The target is a HAD family hydrolase from Staphylococcus.

Target sequence: DKELTELMTLFRENYKETEAKHLKIYDGMQEQLKTLHQNHKLFVVSSKKTNVLERNLSKLGVDNLFVEVIGSDKVTNYKPSPDGIIYILQKYDLHNKDTIYVGDAVFDIKMAKNANIDSCAVTWGRHSIEVLNTENPNFIINNVKELNFEE

Starting binder sequence: MYIIFSQFFEVGKKVKDKDKYEPISVEHLPLLIYWKKLKKKGDSKRKEKKFLKVLKEEEEVDSDFIQYLEQ

Structure prediction before any mutation:
């Protein structure tokens, strides 16, 4: 237990230092989020816990663009379970056909399928285009400016 | 249209785990190393469950890292 306690203490300290120095939004994304916010309701469903997610979004100056943000602590089952998406659909009385999930990993695409909503895979994040295509996303895009949803 | 995002920012640098294609944050490397040590020991299941429980309670550990370990 002493080894584990020391490990977790070091992890927390290193994580917070890295966050303070290196937290960065993907190039072009802040402008794109502001543009999308003009005509769309935006949400977040993330593998981060809600308090950390909110802290990160506040530091990036984008927290006010989202109706609600859902961390992993607010769901019973982790991705690819659709719990976070279903929660939002039900709470805000949203129609599946009008809702899209934007993600950078295979589990995001699976999650969207499990929630019966469209998926948009982005190639500038965690997984490569080749890996993302294995899950047959509804859309796959290579540039932040392609985040463009016509009404 | 209602748009739900998973991730559009990063906290730190990513490195690839040579055993898998998925990149992980450098901050998580010591956690991964500890996990791999547990996996090498023959009677590790009790310690693995304890570690996963600790990780699930830790605010700064993402659930996708926990899933990465479990796969």
């Amino acid at each position: 237990d002493k080894e584990l306690t020391e490990l977790m203490t070091l992890f927390r300290e290193n994580y917070k230092e890295t966050e303070a120095k290196h937290l960065k939004i993907y190039d072009g994304m802040q402008e794109q989020l502001k543009t999308l916010h003009q005509n769309h309701k935006l949400f977040v469903v993330s593998s981060k816990k809600t308090n950390v997610l909110e802290r990160n979004l506040s530091k990036l100056g984008v927290d006010n663009l989202f109706v609600e943000v859902i961390g992993s602590d607010k769901v019973t089952n982790y991705k690819p379970s659709p719990d976070g998406i279903i929660y939002i659909l039900q709470k805000y009385d949203l129609h599946n056909k009008d809702t899209i999930y934007v993600g950078d990993a295979v589990f995001d695409i699976k999650m969207a399928k499990n929630a019966n909503i469209d998926s948009c895979a982005v190639t500038w994040g965690r997984h490569s285009i080749e890996v993302l295509n294995t899950e047959n996303p509804n859309f796959i895009i290579n540039n932040v400016k392609e985040l463009n949803f016509e009404e | 249209m209602y748009i739900i995002f998973s991730q559009f920012f990063e906290v730190g640098k990513k490195v690839k785990d040579k055993d898998k294609y998925e990149p992980i944050s450098v901050e998580h490397l010591p956690l991964l190393i500890y996990w791999k040590k547990l996996k090498k020991k023959g009677d590790s299941k009790r310690k693995e469950k304890k570690f996963l429980k600790v990780l699930k309670e830790e605010e700064e550990v993402d659930s996708d890292f926990i899933q990465y370990l479990e796969q």

All structures and binding effects described here are predicted by computation, not measured.

## Candidate 1

With asparagine in place of Met1 and tryptophan in place of Glu60 in the binder, predicted affinity is essentially unchanged. Asn1 loses packing against target Ile100 and Phe149 but bonds to the backbone of target Lys41. In a binder loop, Trp60 trades a salt bridge with target Arg55 for packing against Arg12 and Lys16. Gains and losses may cancel, and the starting design remains the incumbent.

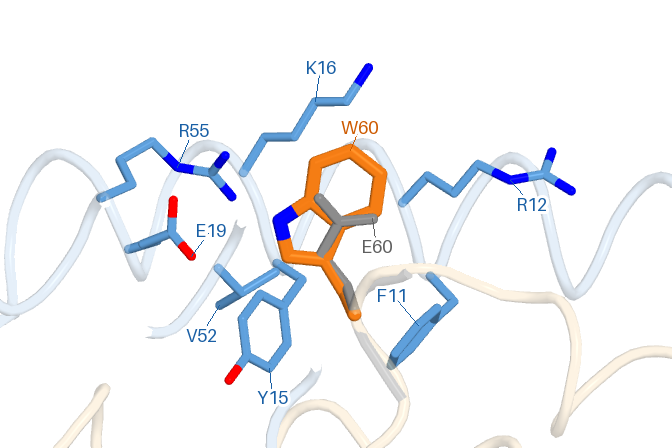
Tryptophan in place of Glu60 near target Phe11, Tyr15 and Arg55, with the old side chain gray, the new one orange and target residues blue. Only one of the repeated predictions is pictured each time, with dashes for its possible hydrogen bonds; the text follows the consensus of the predictions, so the two can differ.

## Candidate 2

Methionine in place of Phe9 and glutamine in place of Glu60 have a neutral predicted effect and are not retained. Loop residue Met9 loses target Leu23, Ile25 and Leu53 but still reaches Leu57 and Leu60, suggesting that a long hydrophobic side chain can suffice. Gln60 gives up the salt bridge to target Arg55.

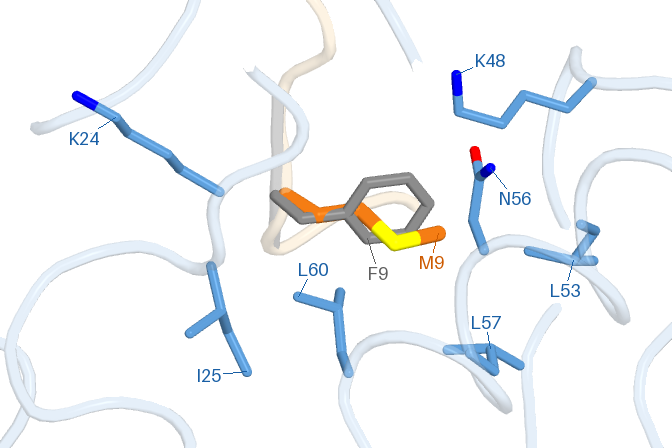
Methionine in place of Phe9, near target Ile25, Leu57 and Leu60.

## Candidate 3

Predicted affinity holds level with lysine in place of Glu60 and glycine in place of Asp64, so the incumbent stays. Lys60 brings like charge near target Arg55, while Gly64 loses bonds to target Ser47 and Arg126. A new salt bridge from binder Glu59 to target Arg55 may compensate.

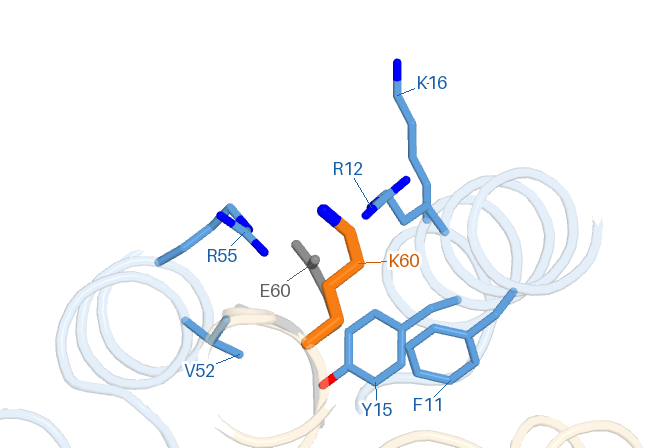
Lysine in place of Glu60, near target Phe11, Tyr15 and Arg55.

## Candidate 4

With histidine in place of Tyr2, isoleucine in place of Phe51 and proline in place of Ser63, predicted affinity decreases sharply. His2 loses target Lys41, and Ile51 loses target Leu7. Pro63, in the binder's third helix, lacks both an amide hydrogen and a hydroxyl, and the hydrogen bonds to target Ser47 disappear. This is a plausible cause, though it is not isolated.

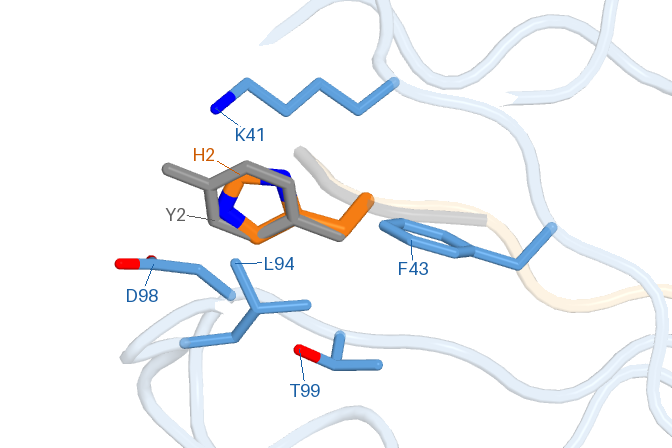
Histidine in place of Tyr2, near target Lys41, Leu94 and Asp98.

## Candidate 5

Leucine in place of Phe9, phenylalanine in place of Leu31 and isoleucine in place of Val54 have a negative predicted effect. Helical positions 31 and 54 keep their partners, although neighboring packing thins. Leu9 loses target Leu23, Ile25, Leu53 and, unlike methionine, Leu57, so shorter reach may contribute.

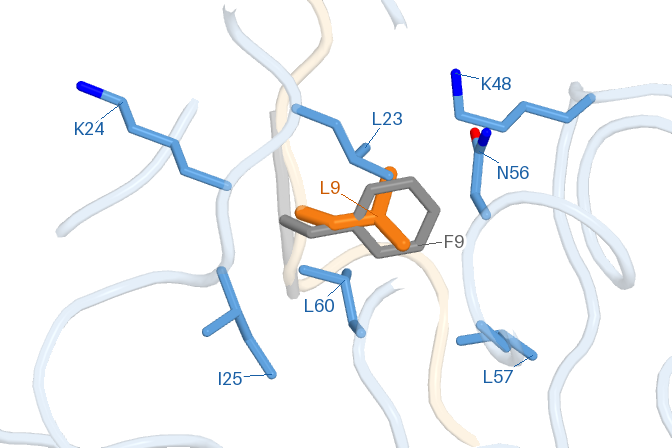
Leucine in place of Phe9, near target Leu23, Leu57 and Leu60.

## Candidate 6

Alanine in place of Val11 and glutamine in place of Glu22 leave predicted affinity similar, and neither is kept. The smaller Ala11 only grazes target Thr18 and Glu19, against which valine packs, suggesting that this loop contact is secondary. Binder position 22 has little contact to lose.

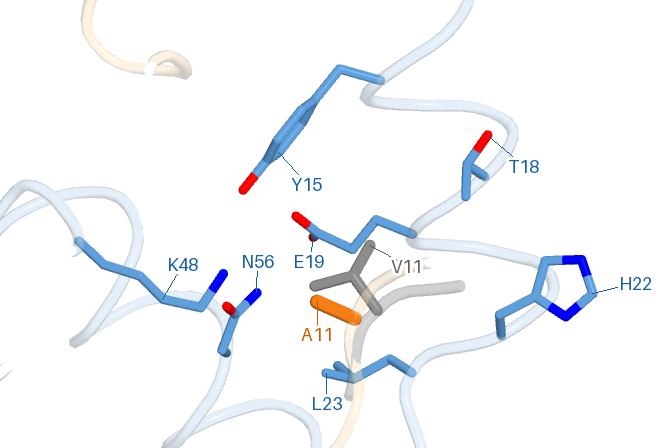
Alanine in place of Val11, near target Tyr15, Thr18 and Glu19.

## Candidate 7

Given proline in place of Leu55, aspartate in place of Glu60 and lysine in place of Ile66, predicted affinity is much lower. The complex cannot be modelled reliably, so contacts offer no explanation. Proline may disrupt the binder's second helix, where Leu55 rests against target Met8.

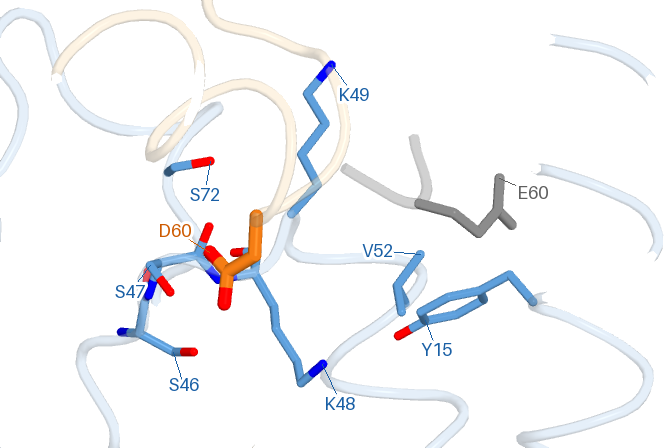
Aspartate in place of Glu60, overlaid on the incumbent's pose, with target Tyr15, Lys48 and Val52.

## Candidate 8

Lysine in place of Glu58 and tyrosine in place of Glu59 have a strongly negative predicted effect. Loop residue Lys58 loses the salt bridge to target Arg12 and packing against Phe11, while Tyr59 settles against target Arg12 and Asn51. Reversing a charge that pairs with arginine is the likelier cause, but tyrosine may contribute.

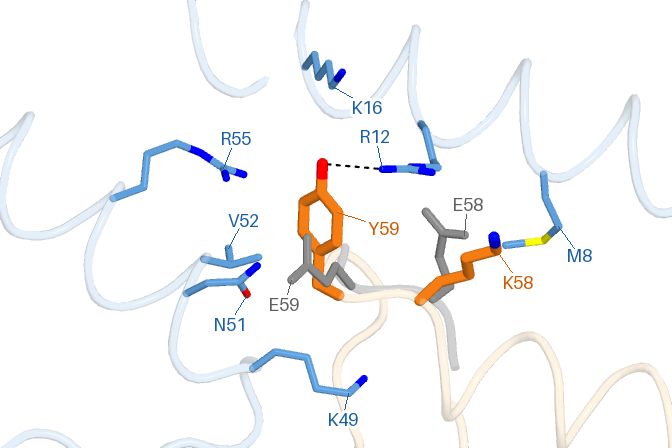
Lysine in place of Glu58 and tyrosine in place of Glu59, near target Met8, Arg12 and Asn51.

## Candidate 9

Predicted affinity scarcely moves with asparagine in place of Glu27, glutamate in place of Lys50 and leucine in place of Val54, and the incumbent stands. Asn27 adds a hydrogen bond to target Thr18, Glu50 loses the salt bridge to target Asp1, and Leu54 preserves hydrophobic contact with target Leu4 and Met8.

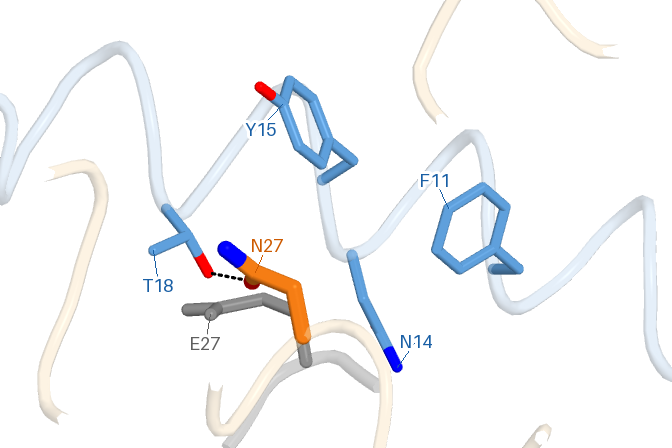
Asparagine in place of Glu27, near target Tyr15 and Thr18.

## Candidate 10

With aspartate in place of Glu58, lysine in place of Glu59 and tyrosine in place of Asp62, predicted affinity decreases greatly. This acidic binder loop loses its salt bridges to target Arg12 and Lys48, and Lys59 and Tyr62 lie against target Tyr78 instead. Reduced negative charge may dislodge the loop from its basic partners.

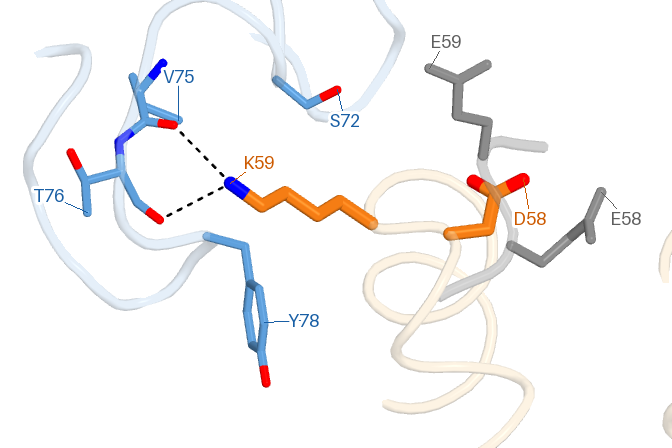
Lysine in place of Glu59 and aspartate in place of Glu58, with the incumbent overlaid on the new pose, near target Ser72 and Tyr78.

## Candidate 11

With glycine in place of Ser6 and arginine in place of Lys14, predicted affinity increases, and this candidate becomes the incumbent. Just beyond the binder's first strand, Gly6 keeps backbone pairing with target Val102 but loses a hydrogen bond to Asp108. On the second strand, Arg14 hydrogen-bonds to target Tyr26 and packs against Arg126, where lysine offers only a nearby like charge. Arginine's flat guanidinium group may explain the gain, although neither substitution is tested alone.

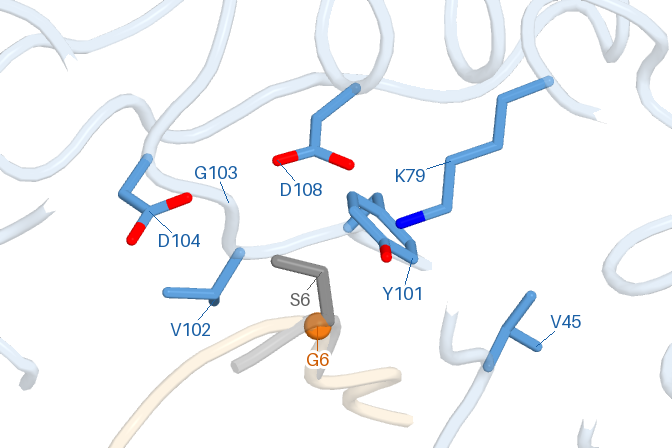
Glycine in place of Ser6, near target Tyr101, Val102 and Asp108.

## Candidate 12

Isoleucine in place of Pro30, methionine in place of Glu60 and lysine in place of Ser63 have a positive predicted effect, and all pass into the incumbent. Where proline makes scant contact, Ile30 covers target Leu7, Leu10 and Phe11, and it may also steady the binder's first helix. Lys63 keeps backbone pairing with target Ser47 and reaches Ser72. Met60 touches the same target residues as tryptophan in the neutral candidate 1, which points tentatively to Ile30 as the main contributor.

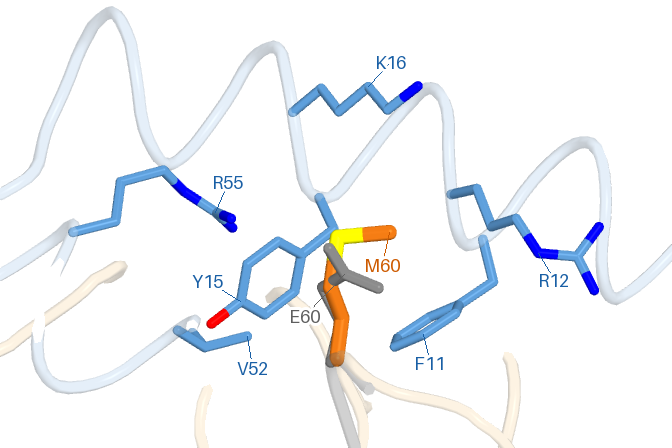
Methionine in place of Glu60, near target Phe11, Arg12, Tyr15 and Lys16.

## Candidate 13

For lysine in place of Phe9 and arginine in place of Lys63, predicted affinity is far lower. Lys9 abandons most of the target's hydrophobic patch, including Ile25, Leu53, Leu57 and Leu60, and puts positive charge near target Lys48. Arg63 keeps its contacts and adds a hydrogen bond to target Tyr78, making position 9 the likelier cause.

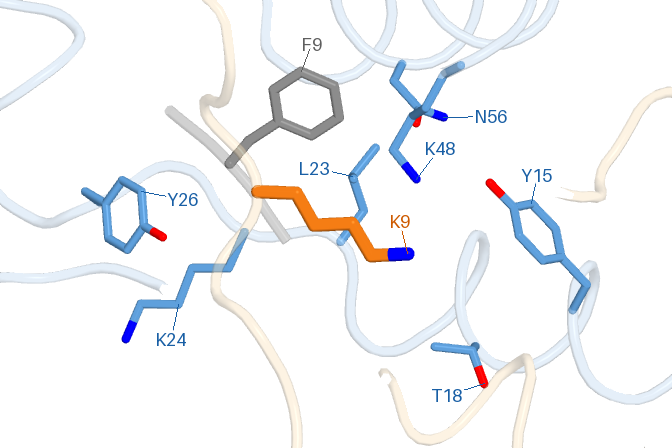
Lysine in place of Phe9, near target Leu23, Tyr26 and Lys48.

## Candidate 14

Leucine in place of Glu57, leucine in place of Glu58 and arginine in place of Lys63 produce a large decrease in predicted affinity. No dependable binding arrangement emerges, so the new contacts are unknown. Removing acidic side chains near target Arg12 and Lys49 may be responsible, but a cost from binder Arg63 cannot be excluded.

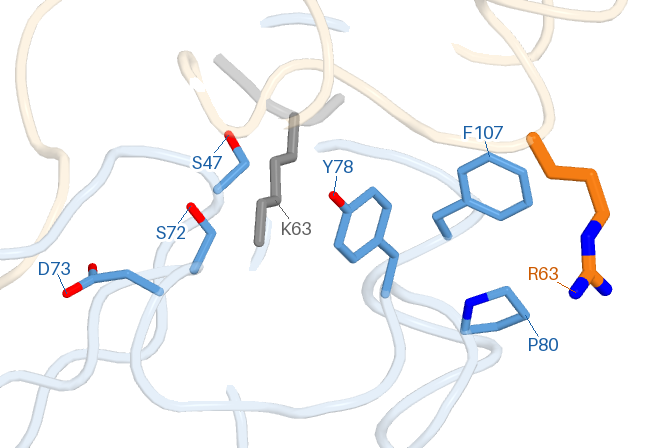
Arginine in place of Lys63, overlaid on the incumbent's pose, with target Ser47, Ser72 and Tyr78.

## Candidate 15

With methionine in place of Glu27, phenylalanine in place of Leu31 and asparagine in place of Asp62, the predicted effect is strongly negative. Met27 adds contact with target Thr18, but Phe31 loses target Leu7, and uncharged Asn62 forfeits the salt bridge to target Lys48. Either loss may matter, since candidate 5 also carries Phe31 and candidate 10 also lacks Asp62.

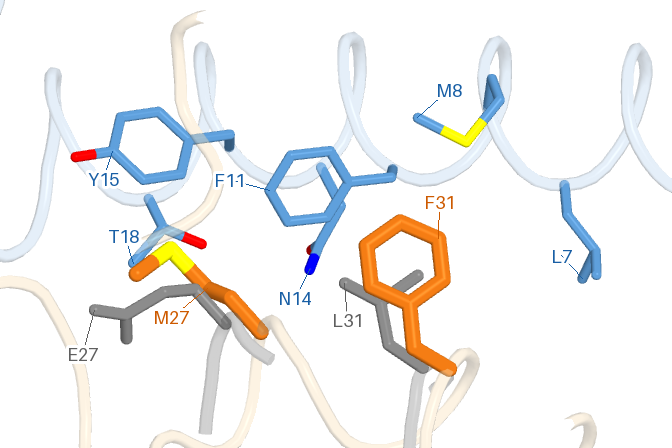
Methionine in place of Glu27 and phenylalanine in place of Leu31, near target Leu7, Phe11 and Tyr15.

## Candidate 16

Glutamate in place of Gln7, tyrosine in place of Glu10 and tryptophan in place of Pro23 give lower predicted affinity. The local contacts do not explain this, as the new residues add interactions with target Ser46, Lys24 and Arg126, respectively. The binder loop may shift, because Phe8 loses target Val44, Phe9 loses target Ile25, and Val11 loses backbone pairing with target Leu23.

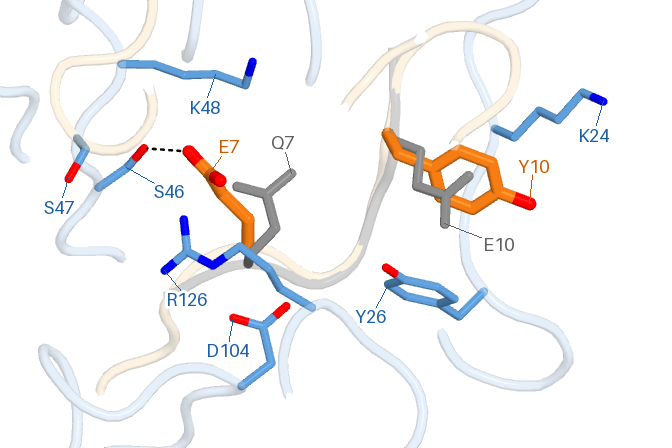
Tyrosine in place of Glu10 and glutamate in place of Gln7, near target Lys24, Tyr26 and Ser46.

## Candidate 17

Predicted affinity is comparable with tyrosine in place of His28, aspartate in place of Glu58 and serine in place of Lys63, so the incumbent remains. Tyr28 adds packing against target Tyr15, and Ser63 restores a side-chain hydrogen bond to target Ser47. Asp58 keeps the salt bridge to target Arg12, suggesting that the shorter acid can serve when the surrounding loop stays acidic.

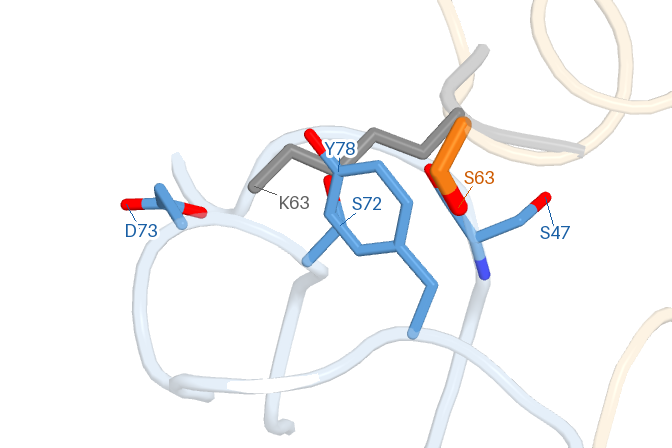
Serine in place of Lys63, near target Ser47, Ser72 and Tyr78.

## Candidate 18

With glutamate in place of Phe8, aspartate in place of Phe9 and tryptophan in place of Glu27, predicted affinity decreases steeply. The acids lose the rings' extensive packing against target residues including Ile25, Met29, Leu57 and Phe66, probably because burying charge there is costly. New contacts from Trp27 to target Phe11, Asn14 and Thr18 apparently cannot compensate.

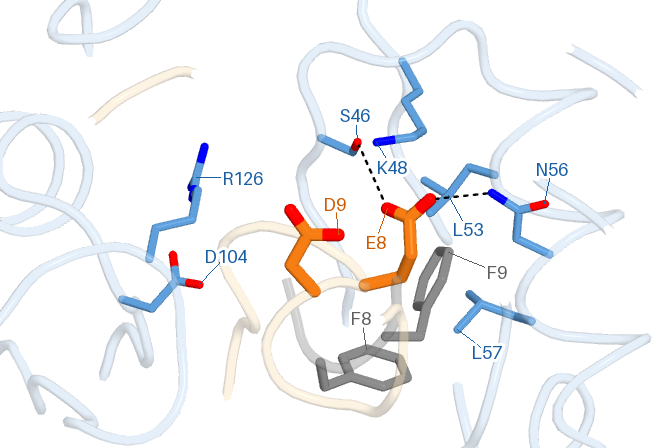
Glutamate in place of Phe8 and aspartate in place of Phe9, near target Lys48, Leu53 and Leu57.

## Final design and target preferences

The best design overall is candidate 12, which differs from the start by Gly6, Arg14, Ile30, Met60 and Lys63.

Final binder sequence: MYIIFGQFFEVGKRVKDKDKYEPISVEHLILLIYWKKLKKKGDSKRKEKKFLKVLKEEEMVDKDFIQYLEQ

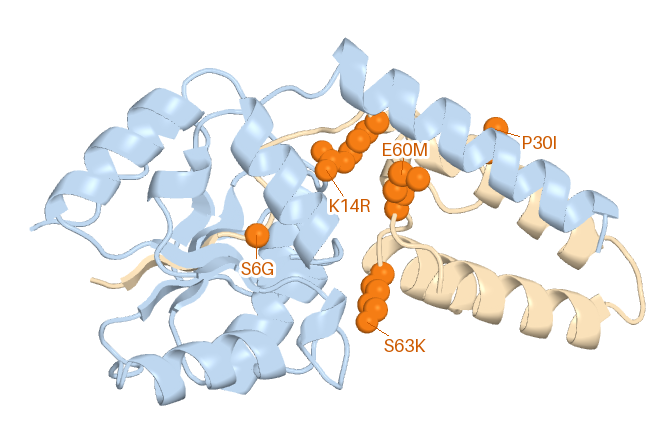
The final complex, with the target pale blue, the binder pale orange and side chains that differ from the start as orange spheres.

The predictions favor a binder whose residues 2 to 5 pair as a largely hydrophobic strand between the target strands around Phe43 and Ile100, although positions 3 to 5 are never varied. Binder Phe8 and Phe9 then fill the hydrophobic region around target Ile25 and Leu57, with methionine tolerated at position 9. Nonpolar side chains at binder positions 30, 31, 51, 54 and 55 cover the target helix bearing Leu4, Leu7, Met8 and Phe11.

They also favor an acidic binder loop, with position 58 facing target Arg12 and position 62 facing target Lys48, though the latter salt bridge lapses without predicted cost in candidates 2 and 3. Binder Gly6 and Arg14 are favored as a pair, position 60 accepts varied side chains, and serine or lysine at 63 preserves backbone pairing with target Ser47. The features to avoid, each inferred from combined substitutions, are charge at binder positions 8 and 9, proline at 55 or 63, phenylalanine at 31, and loss of the acids at 58 and 62.